# Substitutions in a nanobody against an Enterococcus faecalis DUF5067 protein

Target, a DUF5067 domain-containing protein from Enterococcus faecalis: MTVPDGVLKITEFQKGTSFDGKPIFYVLFDLTNNTKEAQDVQMLYSSFVSVSQNTGDTTEDLTYGIVNDSPIKDRIDMLNKKVNPGATVQAAYPYEFADETKPVTFTFRDSMFSMGDPIAVEEITIK

Starting nanobody, numbered sequentially along the chain: QVQLQESGGGLVQAGDSLRLSCAASGRTSSIYNMGWFRQAPGKEREFVAGIRWSSGSTHYADFVKGRFTISRDNVKNTVYLQMNSLKPEDTAVYYCAALSIYRDGGTFTLTNYWGQGTQVTVSS

This is the structural model for those sequences.
């Protein structure tokens, strides 16, 4: 496996609803693959960032929110594709809220320097 | 943006020491990690050493085995790699790298920056 190398730009957050009516949010992002090989968009994104919520009594890792019909379907479909070396794609990751009333925690990881600990942790209120 | 400039490479004999420097300029306040990678001919670029900018915490590849030390100068935005007990297998182009997270209006840009590289050659 080559050293993960790229640019992740989170550009926007949007709210939505899962196929079964649960609240979700989308993370819209641009992703550049600077490695020598085509990379799965979803896997490369996940190598840079994970998302959780503190619900009071627990910390819950957020998982993929399944959607039936979305105005940003093309961005969501990008998660199932590979990004070629040197290319940039526009994608979106839907997450199901654990608690819609609480902030969301973004944990950024240092996959480049082989440091296991998070490099930054950010709390964002999705509006 | 961030620009990285390496210096200090050269030709040395096995057992010698060498100190590499990497000066960062531009939007340096967004740097979270800096460090060194190397690439020998015909091989993949590999991690050597890294330093967390805020805390000074360090991490080293296993092959370093205490021979190399990474350090920083926060005032000069410079990272150093002190390389001791050099071996012919340390021959490579050494690249400085920086990991940047820039926050702008509730959004984030996570970006890697690379220097141009400096050659280190260790003769037997």
């Amino acid at each position: 496996m080559t050293v993960p190398d790229g640019v992740l730009k989170i550009t926007e957050f949007q709210k939505g609803t899962s196929f079964d009516g649960k609240p979700i949010f989308y993370v819209l992002f641009d992703l550049t693959n600077n490695t020598k090989e085509a990379q799965d968009v979803q896997m490369l994104y996940s190598s840079f960032v994970s998302v959780s919520q503190n619900t009071g009594d627990t910390t819950e890792d957020l998982t993929y929110g399944i959607v039936n019909d979305s105005p940003i379907k093309d961005r969501i479909d990008m998660l199932n594709k590979k990004v070629n070396p040197g290319a940039t794609v526009q994608a979106a990751y839907p997450y199901e809220f654990a608690d819609e009333t609480k902030p969301v925690t973004f944990t950024f990881r240092d996959s480049m320097f082989s440091m296991g600990d998070p490099i930054a942790v950010e709390e964002i209120t999705i509006k | 943006q961030v620009q990285l400039q390496e210096s200090g490479g050269g030709l040395v004999q096995a057992g010698d020491s060498l100190r590499l420097s990497c000066a960062a300029s531009g939007r340096t306040s967004s740097i979270y990690n800096m460090g060194w990678f190397r690439q020998a001919p015909g091989k993949e670029r590999e991690f050597v050493a890294g330093i967390r900018w805020s805390s000074g915490s360090t991490h080293y590849a296993d092959f370093v085995k205490g021979r190399f030390t990474i350090s920083r100068d926060n005032v000069k935005n410079t990272v150093y790699l002190q390389m001791n007990s050099l071996k012919p297998e340390d021959t490579a182009v050494y690249y400085c790298a920086a990991l940047s997270i820039y926050r702008d209006g509730g959004t984030f840009t996570l970006t890697n920056y690379w220097g141009q590289g400096t050659q280190v050659t260790v003769s037997s």

Every structure and binding verdict here comes from computation rather than experiment.

## G35T/R52K

Should G35T/R52K be avoided? Yes, predicted binding drops. In the starting design, our incumbent, Gly35 grazes target Phe113, while Arg52 hydrogen-bonds to the target's Pro118 backbone and touches its Ile119. The mutant has no reliable pose, so neither substitution can be singled out.

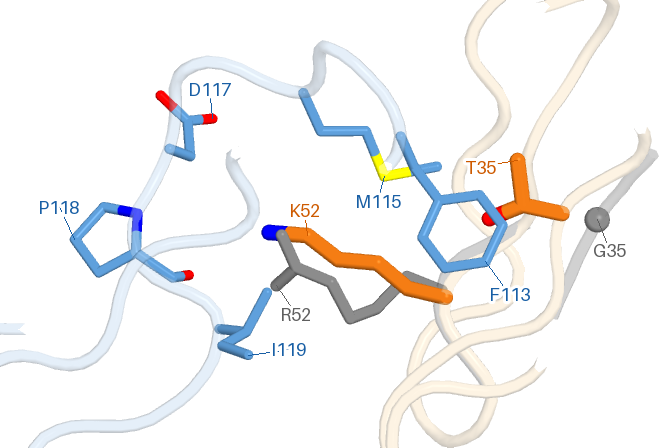
G35T/R52K overlaid on the incumbent's pose near target Phe113, Pro118 and Ile119, with old side chains gray, new ones orange and target residues blue. Here and below, any dashes link polar atoms that lie close in one sampled model; a bond that most other predictions lack is treated as absent in the text.

## Y32W/R103H

Does Y32W/R103H push affinity up or down? Neither, the prediction suggests. Trp32 covers target Ile119 and Ala120 as tyrosine does. His103 gives up arginine's salt bridge to target Glu122, so that bridge may be dispensable.

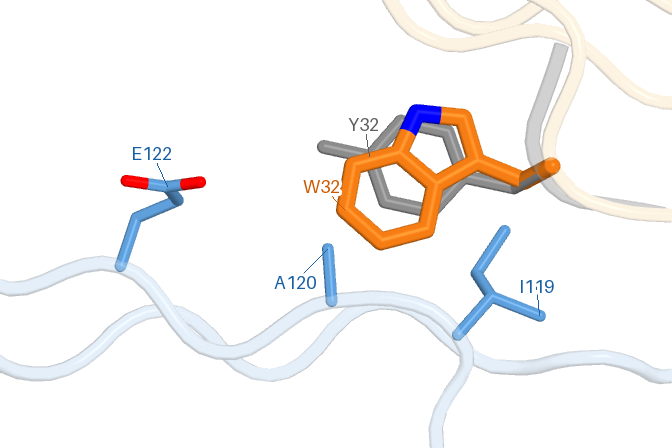
Y32W beside target Ile119, Ala120 and Glu122.

## A98P/R103K/F108Y

Does A98P/R103K/F108Y hold the target more firmly than the incumbent does? No, far less firmly in the model. The incumbent's Phe108 pairs backbones with target Ile10, and its Ala98 skims target Phe113. Proline might distort the base of CDR3, but no dependable pose emerges to test that.

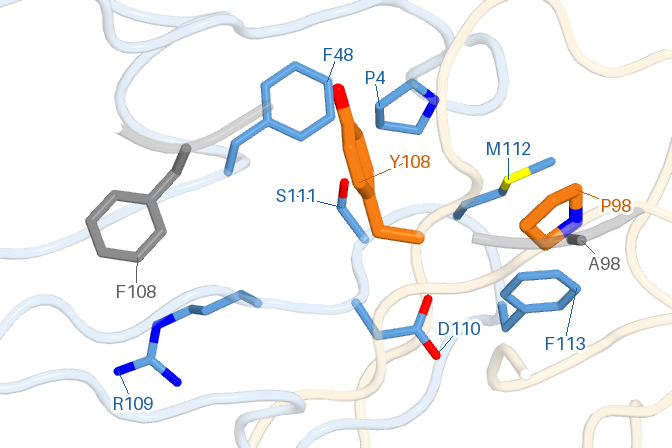
A98P/F108Y overlaid on the incumbent's pose near target Asp110, Met112 and Phe113.

## R103K/N112Y

Is R103K/N112Y one to avoid? No, it boosts predicted binding and becomes the incumbent. Lys103 keeps the salt bridge to target Glu122. Asn112 hydrogen-bonds to target Asp5 and touches Met112; tyrosine also reaches the target's Phe48 and Phe113 and hydrogen-bonds to its Asp110 and Gly6 backbone. A ring with a polar tip plausibly suits this mixed surface, though it is not tested alone.

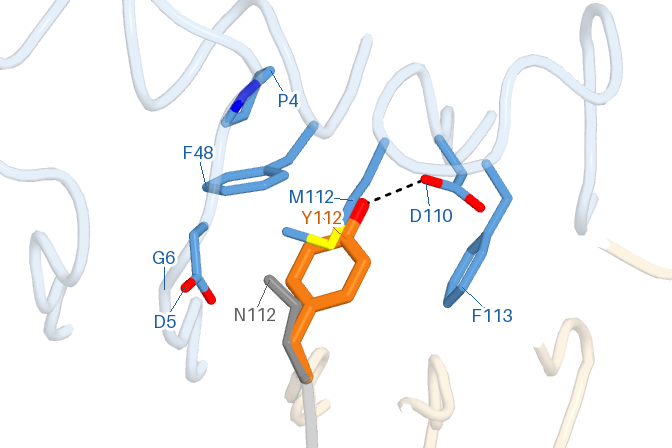
N112Y among target Asp5, Phe48, Asp110, Met112 and Phe113.

## L110I/T111H

Which way does L110I/T111H move affinity? Down, by prediction. Ile110 preserves leucine's backbone bond to target Leu8 and its packing on target Phe48 and Phe108. His111, however, only brushes target Val7, where threonine sits snugly, and the binder's Tyr112 leaves target Asp5.

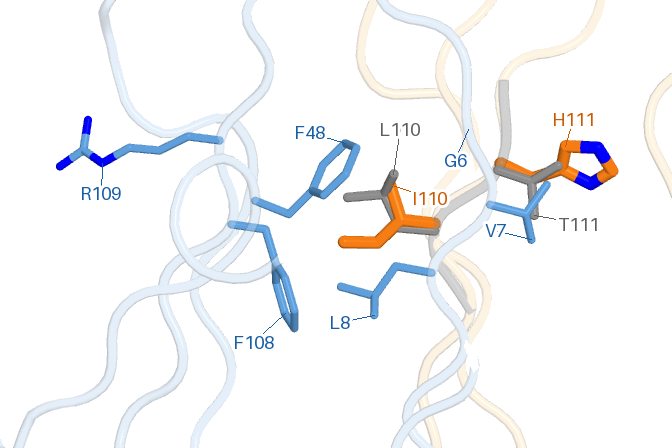
L110I/T111H along target Val7, Leu8, Phe48 and Phe108.

## G35A/L99Q/K103P

Is the target bound more tightly with G35A/L99Q/K103P? No, the computed grip is much weaker, with no convincing pose. Glutamine puts a polar group where Leu99 meets target Asp110, Phe113 and Ile119, proline cannot bridge to target Glu122, and alanine may crowd position 35. Any could contribute.

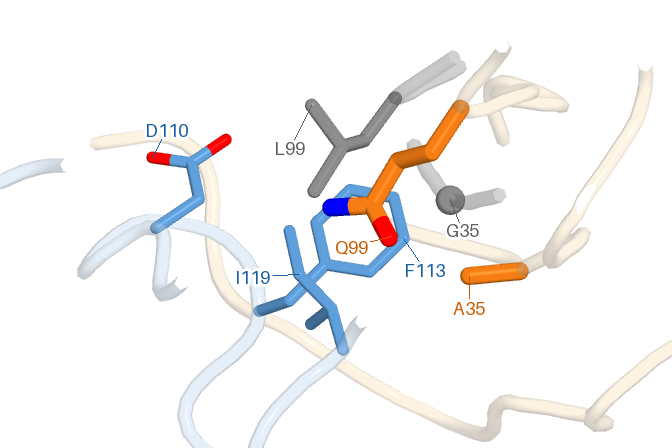
G35A/L99Q near target Asp110, Phe113 and Ile119.

## N33S/F108E

Should we steer clear of N33S/F108E? Yes, predicted binding falls sharply, and the pose is uncertain. Serine may be too short for Asn33's hydrogen bond to target Asp110. Glutamate brings negative charge where the binder's Phe108 lies against target Ile10, Phe108, Ile124 and the acidic Glu122, so repulsion is plausible.

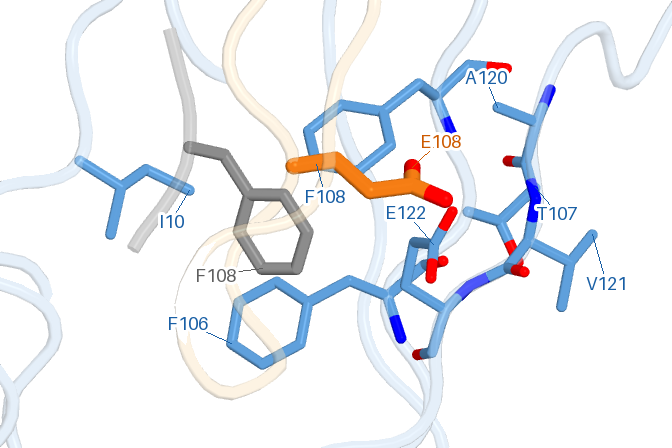
F108E overlaid on the incumbent's pose near target Ile10, Phe108 and Glu122.

## A97L/F108T

Would you expect A97L/F108T to raise or lower affinity? The model raises it, giving a new incumbent. Leu97 extends alanine's contact with target Phe113 to Met112, a natural nonpolar match. Thr108 sheds the ring's packing on target Ile10, Glu122 and Ile124 but still touches target Phe108 and pairs backbones with Ile10. Threonine favors extended strands, which may help.

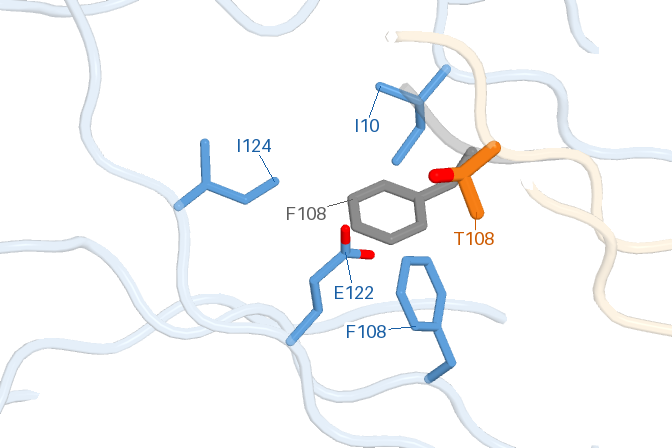
F108T facing target Ile10, Phe108, Glu122 and Ile124.

## N33M/L110I/T111S

Does N33M/L110I/T111S tighten the hold? No, it is predicted to loosen it. Met33 trades a hydrogen bond to target Asp110 for contact with Met115. Ile110 adds a backbone bond to target Val7 but loses Phe48, and Ser111 barely reaches Val7. The binder's Trp114 also loses its hydrogen bond to target Asp5.

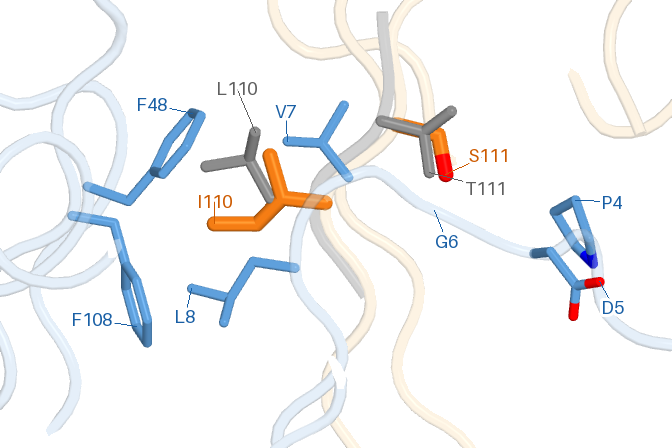
L110I/T111S beside target Val7, Leu8 and Phe48.

## T109E/T111S

Is T109E/T111S best left out? Yes, modelled binding declines. Position 109 moves from target Lys9 to Val7, forming no salt bridge, while Ser111 still touches Val7. The missing threonine methyl at 111 may matter, but the contacts explain little.

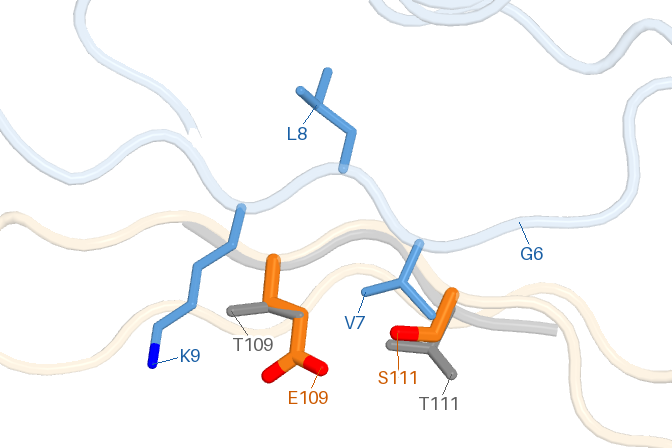
T109E/T111S alongside target Val7, Leu8 and Lys9.

## T108S/T111L

Up or down for T108S/T111L? Far down, in computed affinity. Ser108 keeps threonine's contacts and adds a hydrogen bond to target Glu122, and Leu111 reaches target Pro4 as well as Val7. Yet the binder's Tyr112 loses its hydrogen bond to target Asp110, and both Tyr112 and Trp114 leave target Met112. Local gains seem to be paid for next door.

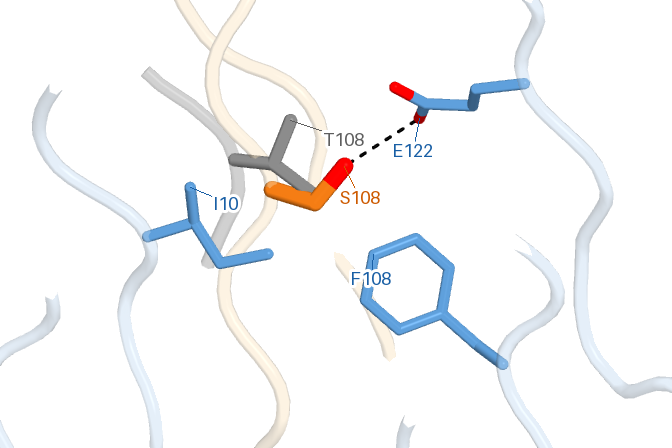
T108S near target Ile10, Phe108 and Glu122.

## L97A/Y112N

Does L97A/Y112N bind more firmly than the incumbent? No, less firmly, the model says. Ala97 no longer reaches target Met112. Asn112 regains its bond to target Asp5 but forfeits tyrosine's contacts with Phe48, Asp110 and Ser111. This double reversal suggests that at least one of the larger side chains earns its place.

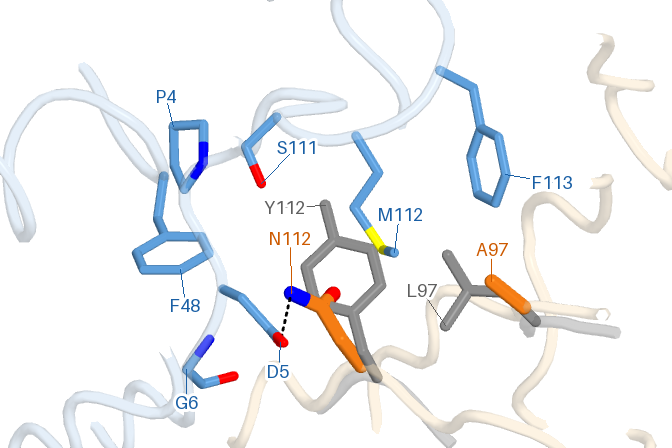
L97A/Y112N near target Asp5, Phe48, Met112 and Phe113.

## T108F/T109I

Should T108F/T109I be passed over? Yes, expected binding weakens. The binder's Phe108 recovers its packing on target Ile10, Glu122 and Ile124, and Ile109 touches target Lys9 as threonine does. More contact does not guarantee a better prediction, and nothing here explains the decline.

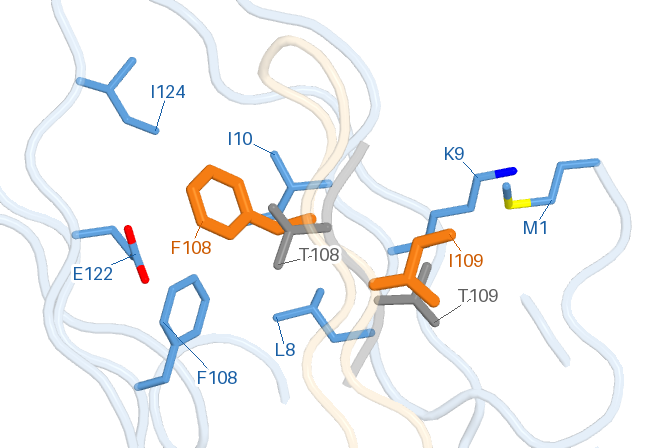
T108F/T109I against target Lys9, Ile10, Phe108 and Glu122.

## H59N/T109I

Where does H59N/T109I send affinity? Downward, as modelled. In CDR2, Asn59 hydrogen-bonds to the backbone of target Phe113 as well as Ser114, but loses histidine's packing on Ser114 and Met115. Ile109 again rests on target Lys9; present in both this mutant and the previous one, it may itself be a liability.

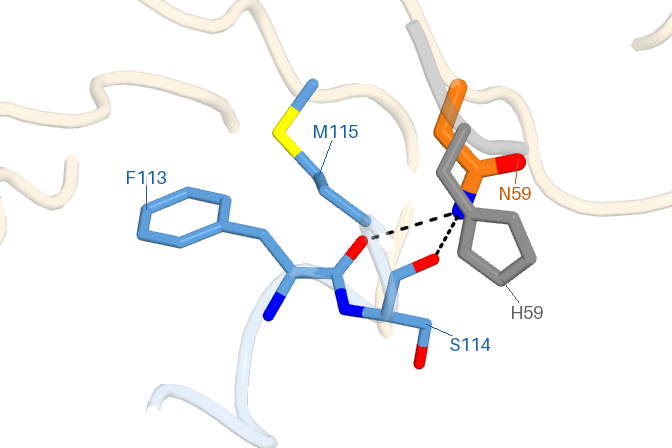
H59N beside target Phe113, Ser114 and Met115.

## G35R/Y112R

Does G35R/Y112R give a firmer grip? No, a far weaker one is predicted. Arg35 forms a salt bridge with target Asp110, and Arg112 makes hydrogen bonds to target Pro4, Ser47, Arg109 and Asp110. But the pose shifts: binder Asn33 and Phe47 leave target Phe113, and binder Phe37 leaves target Met112. The new polar bonds apparently cannot replace that hydrophobic packing.

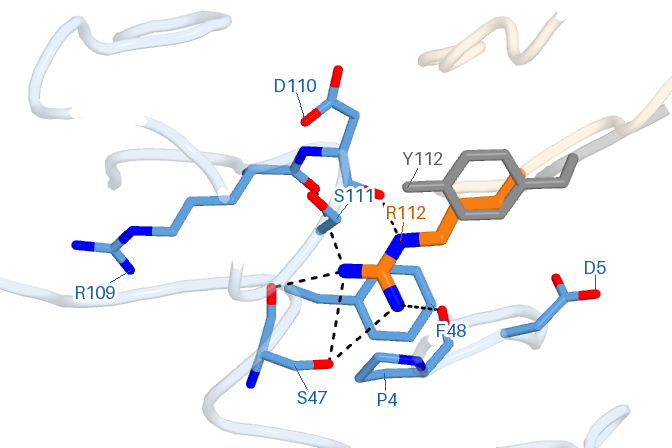
Y112R among target Pro4, Ser47, Phe48, Arg109 and Asp110.

## T108W/Y112N

Is T108W/Y112N worth avoiding? Yes, predicted binding plunges, leaving no trustworthy pose. Tryptophan may be too bulky beside target Ile10 and Phe108, while asparagine removes the ring that meets target Phe48 and Met112.

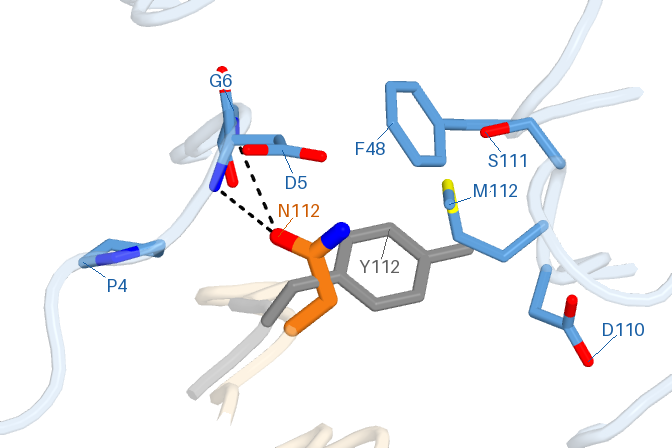
Y112N near target Phe48, Asp110 and Met112.

## N33M/L99G/T109E

Does N33M/L99G/T109E push affinity up or down? Up, by prediction, and it replaces the incumbent. Met33 swaps its bond to target Asp110 for packing on Met115, keeping Phe113. Gly99 gives up leucine's contacts with target Asp110 and Ile119, perhaps making room, since binder Tyr32 now hydrogen-bonds to Asp110. Binder Arg52 gains a bond to the target's Ile119 backbone, and Glu109 touches target Val7 and Lys9. N33M and T109E each appeared in a losing mutant, so context seems to matter.

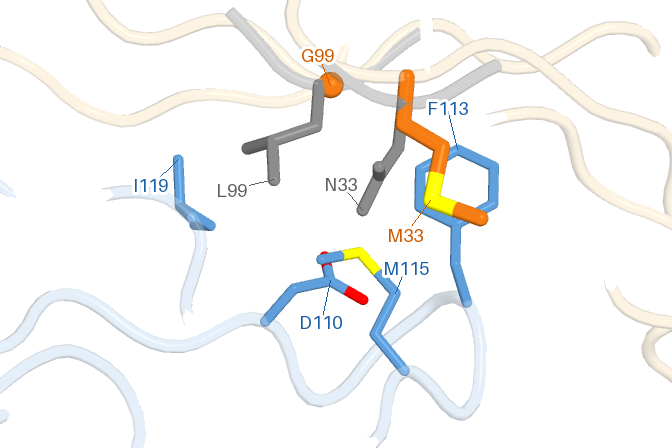
N33M/L99G near target Asp110, Phe113, Met115 and Ile119.

## What the target asks of a binder

The best design carries N33M/A97L/L99G/R103K/F108T/T109E/N112Y and is predicted, with a confident interface, to bind far better than the start.

Final sequence: QVQLQESGGGLVQAGDSLRLSCAASGRTSSIYMMGWFRQAPGKEREFVAGIRWSSGSTHYADFVKGRFTISRDNVKNTVYLQMNSLKPEDTAVYYCLAGSIYKDGGTTELTYYWGQGTQVTVSS

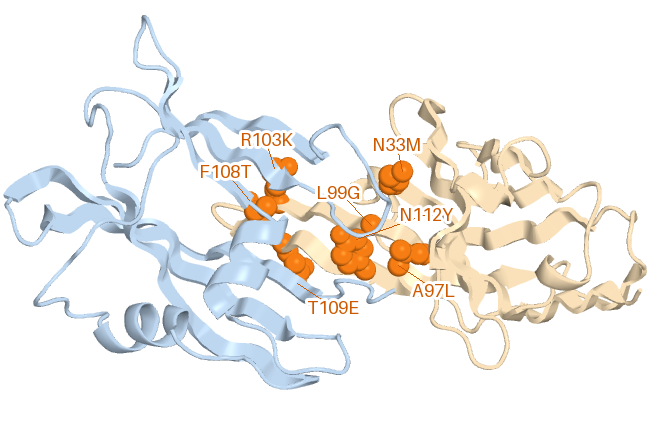
The final complex, with the target pale blue, the binder pale orange and side chains that differ from the start as orange spheres.

The predictions favor a CDR3 strand whose Thr108 and Leu110 pair backbones with target Ile10 and Leu8, with Thr111 resting on target Val7. They also favor nonpolar cover for target Met112 and Phe113, shared among the binder's Met33, Phe37, Phe47, Leu97, Tyr112 and Trp114.

Around these, binder Tyr32 and Tyr112 hydrogen-bond to target Asp110, Trp114 to target Asp5, and Arg52 to the target backbone at Pro118 and Ile119. Binder Ile101 packs on target Phe108 and Ile119, while Lys103's salt bridge to target Glu122 looks optional.

The predictions disfavor mutants that enlarge binder Gly35, replace Leu110 or Thr111, remove Tyr112's ring, put isoleucine at 109, or place glutamate or tryptophan at 108. Because substitutions always come in groups, these cautions are inferences. The broadest is to avoid buying hydrogen bonds at the cost of packing on target Met112 and Phe113.